# Side-chain swaps in a minibinder against a Nonomuraea methyltransferase

The target is a methyltransferase from Nonomuraea, possibly a single domain of the protein.

Target sequence: MLDPERSAFRKAVHLSLRGFDNRCKLHARARSPLAGRIDLVGGDFLEEVPTGDLDLLKWILHDWDDEQAVRILATCRRAAAPGARLLVVETLLPEPWAPSPVHLSDLAMLVLLGGRERTRSQYGDRLRAGGWELEEVTPTSGRYGIMQAVARP

Starting binder: FFRRLLERYGRFRERNPPEEIKRKAYNAAKELYDRLREAIRNDPNPSPAARELLRLIREFLEEIERSPDVVRAIFDFLERFYRLLQ

Modelled complex:
Amino acid sequence: MLDPERSAFRKAVHLSLRGFDNRCKLHARARSPLAGRIDLVGGDFLEEVPTGDLDLLKWILHDWDDEQAVRILATCRRAAAPGARLLVVETLLPEPWAPSPVHLSDLAMLVLLGGRERTRSQYGDRLRAGGWELEEVTPTSGRYGIMQAVARP
Amino acid sequence: FFRRLLERYGRFRERNPPEEIKRKAYNAAKELYDRLREAIRNDPNPSPAARELLRLIREFLEEIERSPDVVRAIFDFLERFYRLLQ
């Protein structure tokens, strides 16, 4: 059965962006008004991604440890067109530390996948290491944020 | 939802020794336990959910210490945690 968070990601309009991973073939959305405008491309984002000027990684990076997360970001950076932007949508750990259900998701990611949940600052560090500069974080009604980054020179 | 996690765990396990996963899990859970215990102790009216969560984490720590099957331990923990959040 699909992870509910992953299902929501796969149903989003951002499928026209380079928001896929090596373990997920995105499902075609029969009711999407964009069904005829979306190319579903299989691939391994640890190795290569298609060239583009806007990337979207939603609930992807928390699957991966810091080294692999940076590798994904660097792969996106290598394929980035001039002026490219990256959107990262992830659940954020509270900063400063406070009790939160996100800490349990963090433990689960670590044990099951070798990944982790991260604070905003930790995502900023990983983005910088991968060739991106975090410019803006848009909070949402949930515990996740939309992080907009720009390709570093 | 557990099925997708199992598929991904298989690939993760191929690249990572079980002893290293167990060590990392223990250290992370212990740190979370300690911080949550202190937060509860400093709260004049801690919620029943917070106390139940602390108990679940302690049970997880005890199980992971005794058991070579960390996968079973984490899935049991997640199932109980999900019910707690309902």

All structures and binding effects here are a prediction model's presumably reasonable guesses, not measurements.

## 1. p.Ala29His

This variant examines p.Ala29His in the binder's second helix, where alanine rests against target Leu107. Predicted binding is diminished relative to the starting design, which remains the baseline. The variant cannot be placed reliably on the target, so its contacts are unknown. A bulky, polar ring probably fits poorly where a methyl group meets leucine.

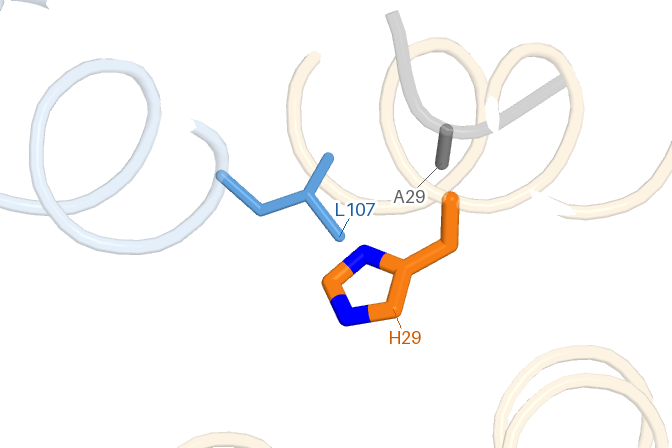
Close-up of p.Ala29His with target Leu107, showing the old side chain in gray, the new one in orange and the target in blue. In every panel, a dashed line is a polar contact in that particular model; some don't hold up in repeat predictions, and the text doesn't count them.

## 2. p.Phe12Met + p.Leu36Val

The binder is modified at Phe12, which meets target Leu112, Leu113 and Gly114 from the first helix, and Leu36, which meets target Pro99 from the second. Its predicted affinity falls sharply, and the pair is dropped. No dependable bound arrangement emerges. Both replacements are smaller and may leave hydrophobic surface uncovered, but their effects cannot be separated.

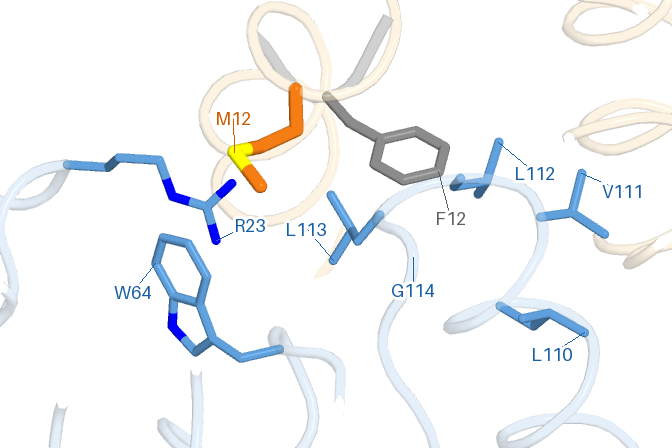
Close-up of p.Phe12Met, laid onto the earlier design's pose, with target residues including Leu112, Leu113 and Gly114.

## 3. p.Phe1Tyr + p.Ile21Leu

The binder's terminal Phe1 has no consistent partner, while Ile21 in its second helix touches target Val111. Computed against the baseline, the outcome is about flat for binding, and neither swap is kept. Tyr1 reaches target His62 and Leu21 retains Val111, but binder Ala29 and Phe77 lose target Leu107, and binder Ile74 loses target Leu112. The gain and losses may roughly cancel.

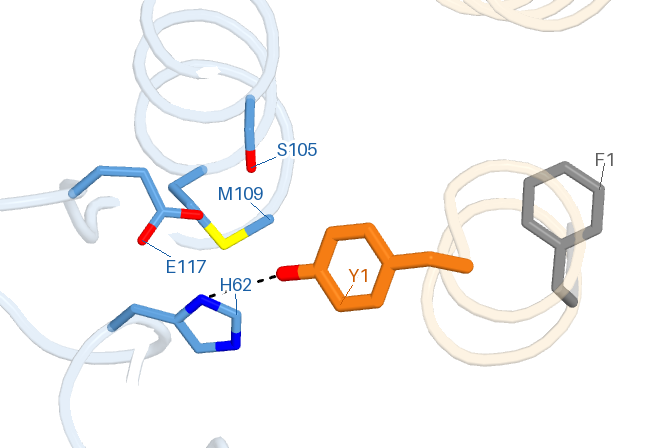
Close-up of p.Phe1Tyr, with the old binder laid onto the new pose, showing target His62, Ser105, Met109 and Glu117.

## 4. p.Leu36His

Binder Leu36 lies against target Pro99. Carrying histidine there, the binder is predicted to bind much like the baseline, which stays unchanged. His36 touches target Trp97, Pro99 and His103, and the binder repositions, bringing its Leu5 to target Met109 while its Ala29 and Phe77 leave target Leu107. This ring-rich patch seems to accommodate an imidazole without rewarding it.

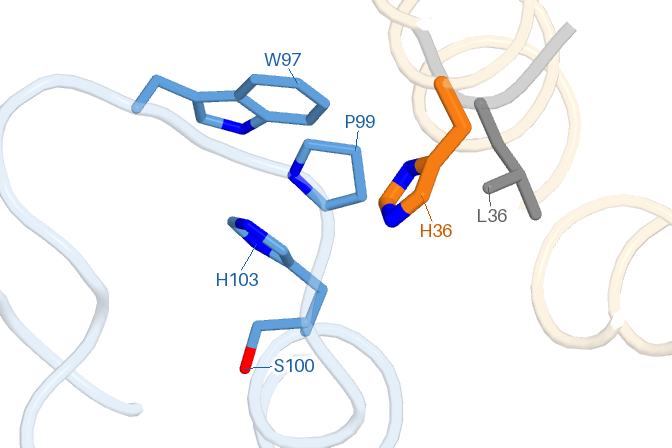
Close-up of p.Leu36His with target Trp97, Pro99, Ser100 and His103.

## 5. p.Leu32Gly

Leu32, in the binder's second helix, covers target His103. Under the swap to glycine, expected affinity goes down steeply, and leucine is retained. The model finds no convincing way to dock the variant. Glycine removes the nonpolar surface facing the histidine ring and favors helices poorly, and either effect could contribute.

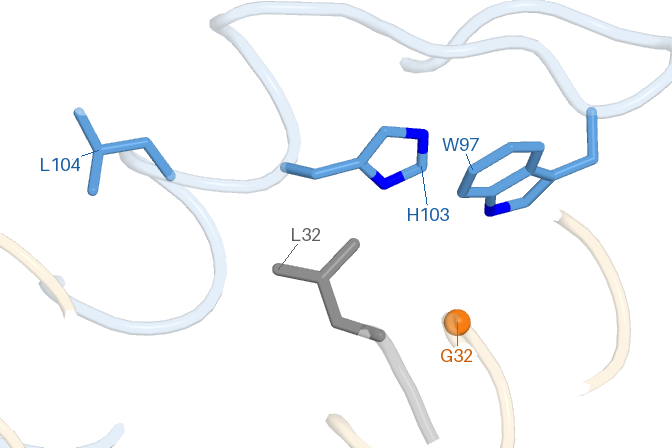
Close-up of p.Leu32Gly with target Trp97, His103 and Leu104.

## 6. p.Ala39Ile

Ala39, further along the same binder helix, sits against target Trp97 and Pro99. With isoleucine, the predicted direction for binding is downward, and the swap is discarded. Ile39 keeps both partners, but the binder moves, and its Ala29, Leu53 and Ile74 lose target Leu107, Leu104 and Leu112, respectively. The branched side chain may act as a wedge, loosening hydrophobic contacts further along the interface.

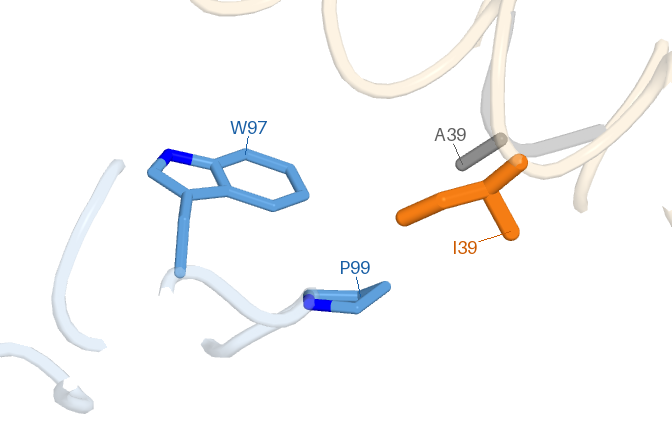
Close-up of p.Ala39Ile with target Trp97 and Pro99.

## 7. p.Arg15Ala + p.Phe81Tyr

Here two binder positions are examined: Arg15, a loop residue grazing target Trp64, and Phe81, which meets target Pro101 and Leu104 from the fourth helix. Predicted binding is greatly enhanced, and this variant becomes the baseline.

Ala15 has no regular partner, and Tyr81 stays against Leu104. The binder settles differently, with its Phe1 now lying on target Thr91, Pro101 and Val102. Binder Arg8 gives up target Leu113 and a salt bridge to target Asp63, and binder Phe12 leaves target Leu112. The newly seated N-terminus may outweigh these losses, although neither swap can be credited alone.

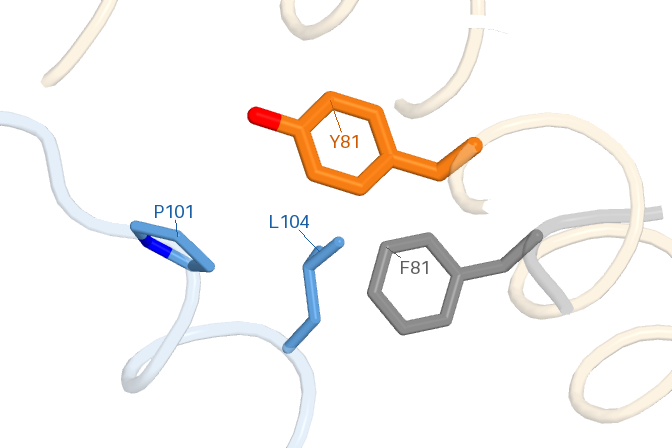
Close-up of p.Phe81Tyr with target Pro101 and Leu104.

## 8. p.Phe1Met

The binder is next modified at Phe1, which now contacts target Thr91, Pro101, Val102 and Ser105. Its modelled affinity rises, and Met1 joins Ala15 and Tyr81 in the baseline. Methionine touches the same residues, so the contacts alone do not explain the gain. A flexible nonpolar chain may follow this surface more closely than a rigid ring.

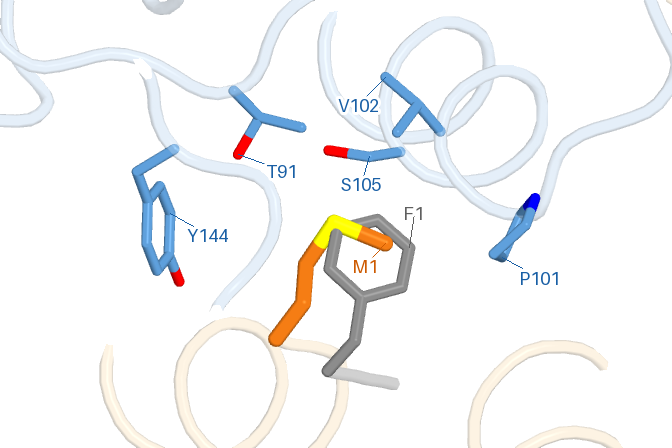
Close-up of p.Phe1Met with target Thr91, Pro101, Val102, Ser105 and Tyr144.

## 9. p.Leu36Met + p.Ala50Arg

In the current baseline, binder Leu36 touches target Trp97 and Pro99, and Ala50 in the third helix also meets Pro99. The computed outcome is strongly negative for binding, so the baseline stands.

Both new residues contact Pro99, but Met36 loses Trp97. As the binder moves, its Tyr9 loses a hydrogen bond to target Asp63 and contact with target Met109 and Leu113, while its Arg8 and Phe12 gain contacts around target Leu112 to Gly114. Arginine may crowd the proline, though methionine's share is unresolved.

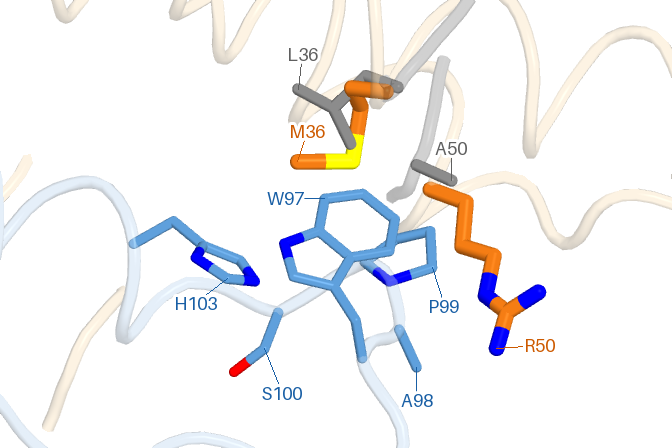
Close-up of p.Leu36Met + p.Ala50Arg with target residues including Trp97, Pro99 and His103.

## 10. p.Ala28Gly + p.Leu78Met

Ala28, in the binder's second helix, brushes target Leu107 and Leu110, and Leu78, in its fourth, brushes target Ala108. Carrying both swaps, the binder is predicted to be far weaker than the baseline, and neither is adopted. Gly28 remains marginal and Met78 meets Ala108 more fully. Binder Leu5 and Phe12 gain target Leu112, but binder Tyr9 again loses target Asp63, Met109 and Leu113. A looser helix or an intruding methionine could explain the displacement.

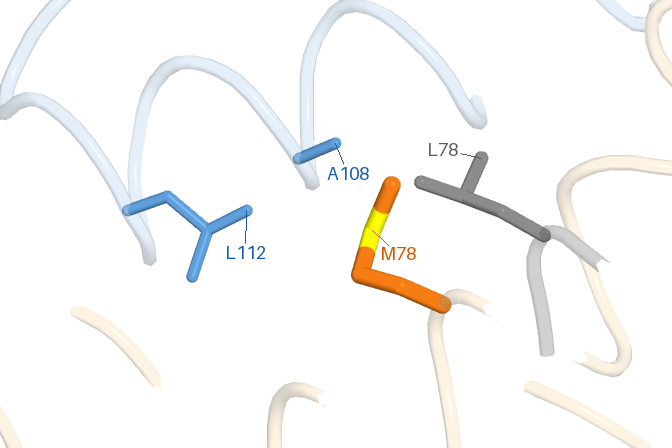
Close-up of p.Leu78Met with target Ala108 and Leu112.

## 11. p.Arg35Gly

Arg35, in the binder's second helix, lies against target Trp97. Under p.Arg35Gly, predicted affinity goes down markedly, and arginine stays. The variant's placement is too uncertain to assign contacts. Arginine's long chain and flat, charged tip suit an indole ring, whereas glycine offers neither and may also weaken the helix.

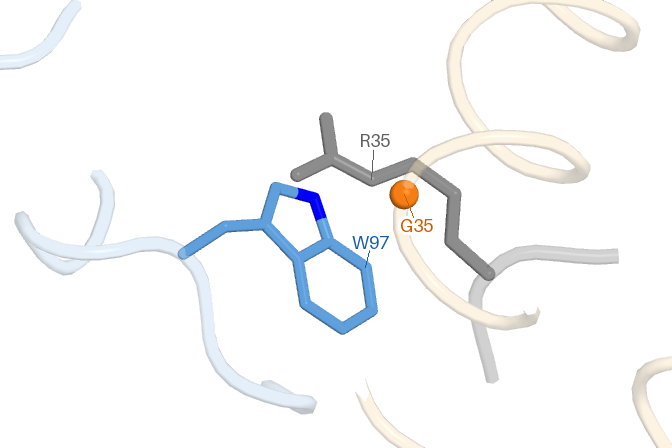
Close-up of p.Arg35Gly with target Trp97.

## 12. p.Lys24Arg + p.Arg35Gly

This variant alters binder Lys24, which touches target Leu110 from the second helix, and again removes Arg35 from target Trp97. The expected direction for binding is steeply downward, and both swaps are set aside. No trustworthy complex is obtained. Since p.Arg35Gly alone has a similar effect, the result says little about Arg24 except that it provides no rescue.

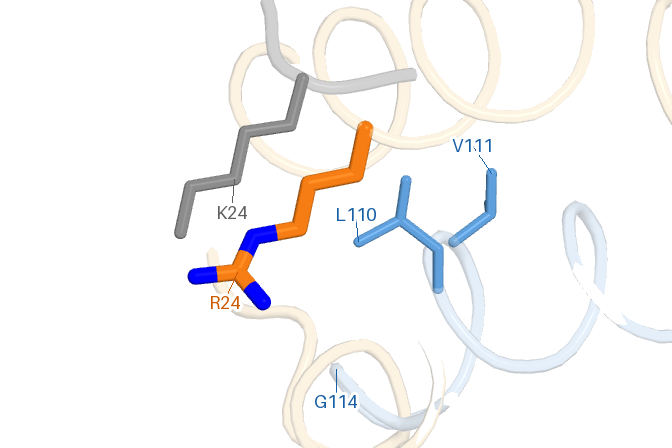
Close-up of p.Lys24Arg, laid onto the earlier design's pose, with target Leu110, Val111 and Gly114.

## 13. p.Lys24Phe

Here binder Lys24, the partner of target Leu110, is examined alone. Phenylalanine greatly diminishes predicted binding and is not carried forward. The model cannot settle on a bound position. Although an aromatic ring might seem suited to leucine, this site may need lysine's slender chain, which can line a nonpolar surface while its charge stays in water.

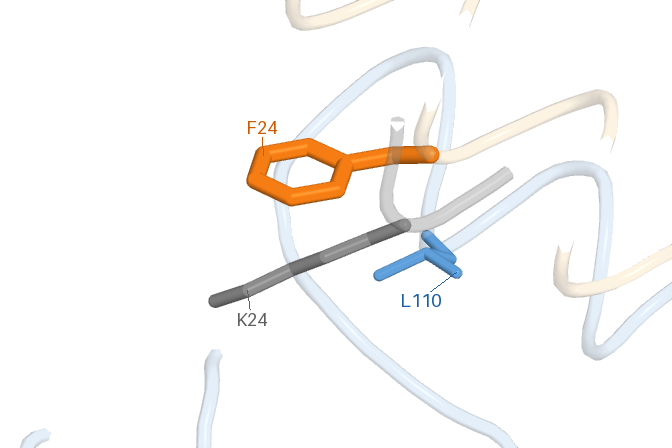
Close-up of p.Lys24Phe with target Leu110.

## 14. p.Phe12Lys

The binder is modified at Phe12, which in this baseline rests on target Leu113. Its computed affinity falls substantially, leaving the baseline in place.

Lys12 hydrogen-bonds to the backbone of target Asp63 and Leu113 and touches target Trp64 and Leu113. The binder realigns, its Leu5 gaining target Leu112 and Leu113 and its Arg8 reaching Asp63, while its Tyr9 loses target Asp63, Met109 and Leu113. The new bonds apparently fail to offset these losses. Together with variant 2, this suggests a preference for the aromatic ring.

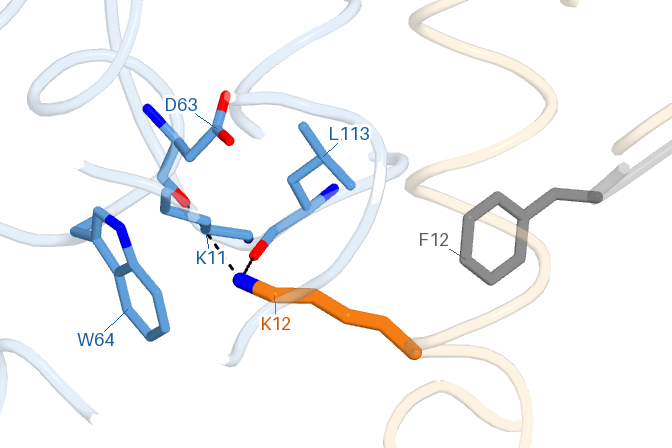
Close-up of p.Phe12Lys, with the old binder laid onto the new pose, showing target Lys11, Asp63, Trp64 and Leu113.

## 15. p.Lys24Arg + p.Asn27Gln

Binder Lys24 contacts target Leu110, whereas nearby binder Asn27 has no lasting partner. Computed against the baseline, the outcome is negative for binding, and the pair is dropped. Arg24 only skims Leu110, and Gln27 remains unengaged. With the binder displaced, its Phe12 gains target Leu112 and Gly114, while its Tyr9 loses target Asp63, Met109 and Leu113. Arginine's broader tip may fit less well than lysine's, although Gln27 could contribute.

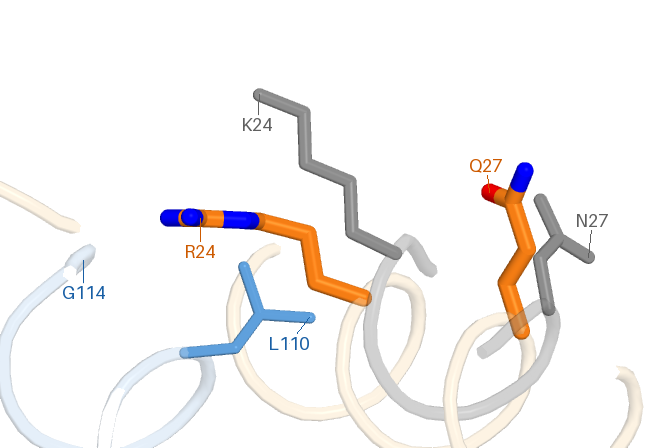
Close-up of p.Lys24Arg + p.Asn27Gln with target Leu110 and Gly114.

## 16. p.Met1Arg + p.Arg8Gly

Binder Met1 lies on target Thr91, Pro101, Val102 and Ser105, while binder Arg8 rests against target Trp59 and hydrogen-bonds to its backbone. Carrying both swaps, the binder is predicted to be weaker than the baseline, which is retained.

Arg1 finds no stable partner, and Gly8 only grazes target Leu112 and Leu113. In the altered placement, binder Phe12 gains target Leu112 and Gly114, but binder Tyr9 loses target Asp63 and Met109, and binder Lys24 loses target Leu110. Charge probably suits the methionine site poorly, and glycine cannot replace arginine's side-chain contacts, but neither effect is isolated.

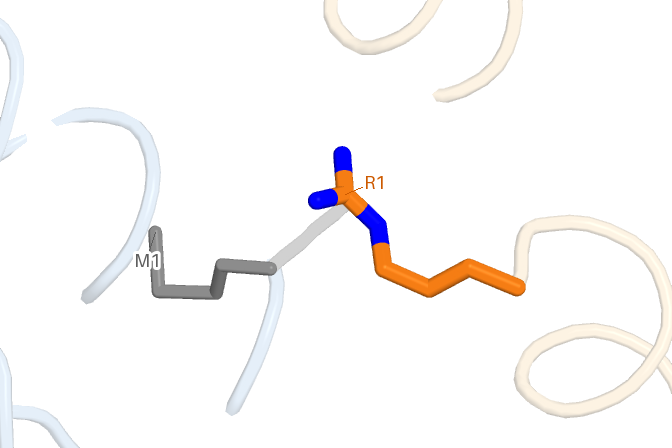
Close-up of p.Met1Arg, with the old binder laid onto the new pose and no target residue near enough to be drawn.

## Final design and target preferences

The best design is variant 8, carrying p.Phe1Met + p.Arg15Ala + p.Phe81Tyr. It is predicted to bind far better than the starting design, with a confidently modelled interface.

Final sequence: MFRRLLERYGRFREANPPEEIKRKAYNAAKELYDRLREAIRNDPNPSPAARELLRLIREFLEEIERSPDVVRAIFDFLERYYRLLQ

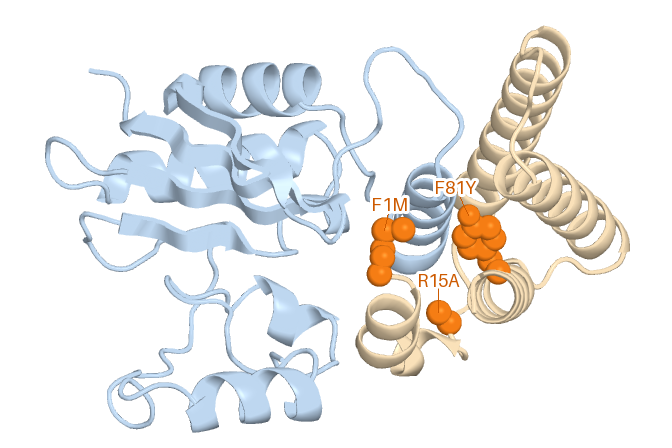
The whole final complex, with the target pale blue, the binder pale orange and side chains that differ from the start as orange spheres.

The predictions favor nonpolar cover along the target's helical stretch from Pro101 to Leu113. Binder Leu53, Ile57, Phe77 and Tyr81 surround target Leu104, while binder Ile21, Val70, Ile74 and Phe75 cover target Val111 and Leu112, although most of these positions are untested. Binder Tyr81 and Ala15 are supported only as a pair.

Around this core, the binder fares best with flexible, nonpolar Met1 near target Val102, aromatic Phe12 on target Leu113, slender Lys24 on target Leu110, Leu32 on target His103 and Arg35 on target Trp97. Small alanines suit binder positions 29 and 39, and position 36 accepts leucine or, in the starting design, histidine. Binder Tyr9 offers both a ring for target Met109 and Leu113 and a hydrogen bond to target Asp63, and losing its contacts repeatedly accompanies weaker predicted binding.

The predictions disfavor bulk at binder positions 29 and 39, glycine at 32 and 35, phenylalanine at 24 and lysine at 12, as well as new local contacts that come at the cost of unseating Tyr9.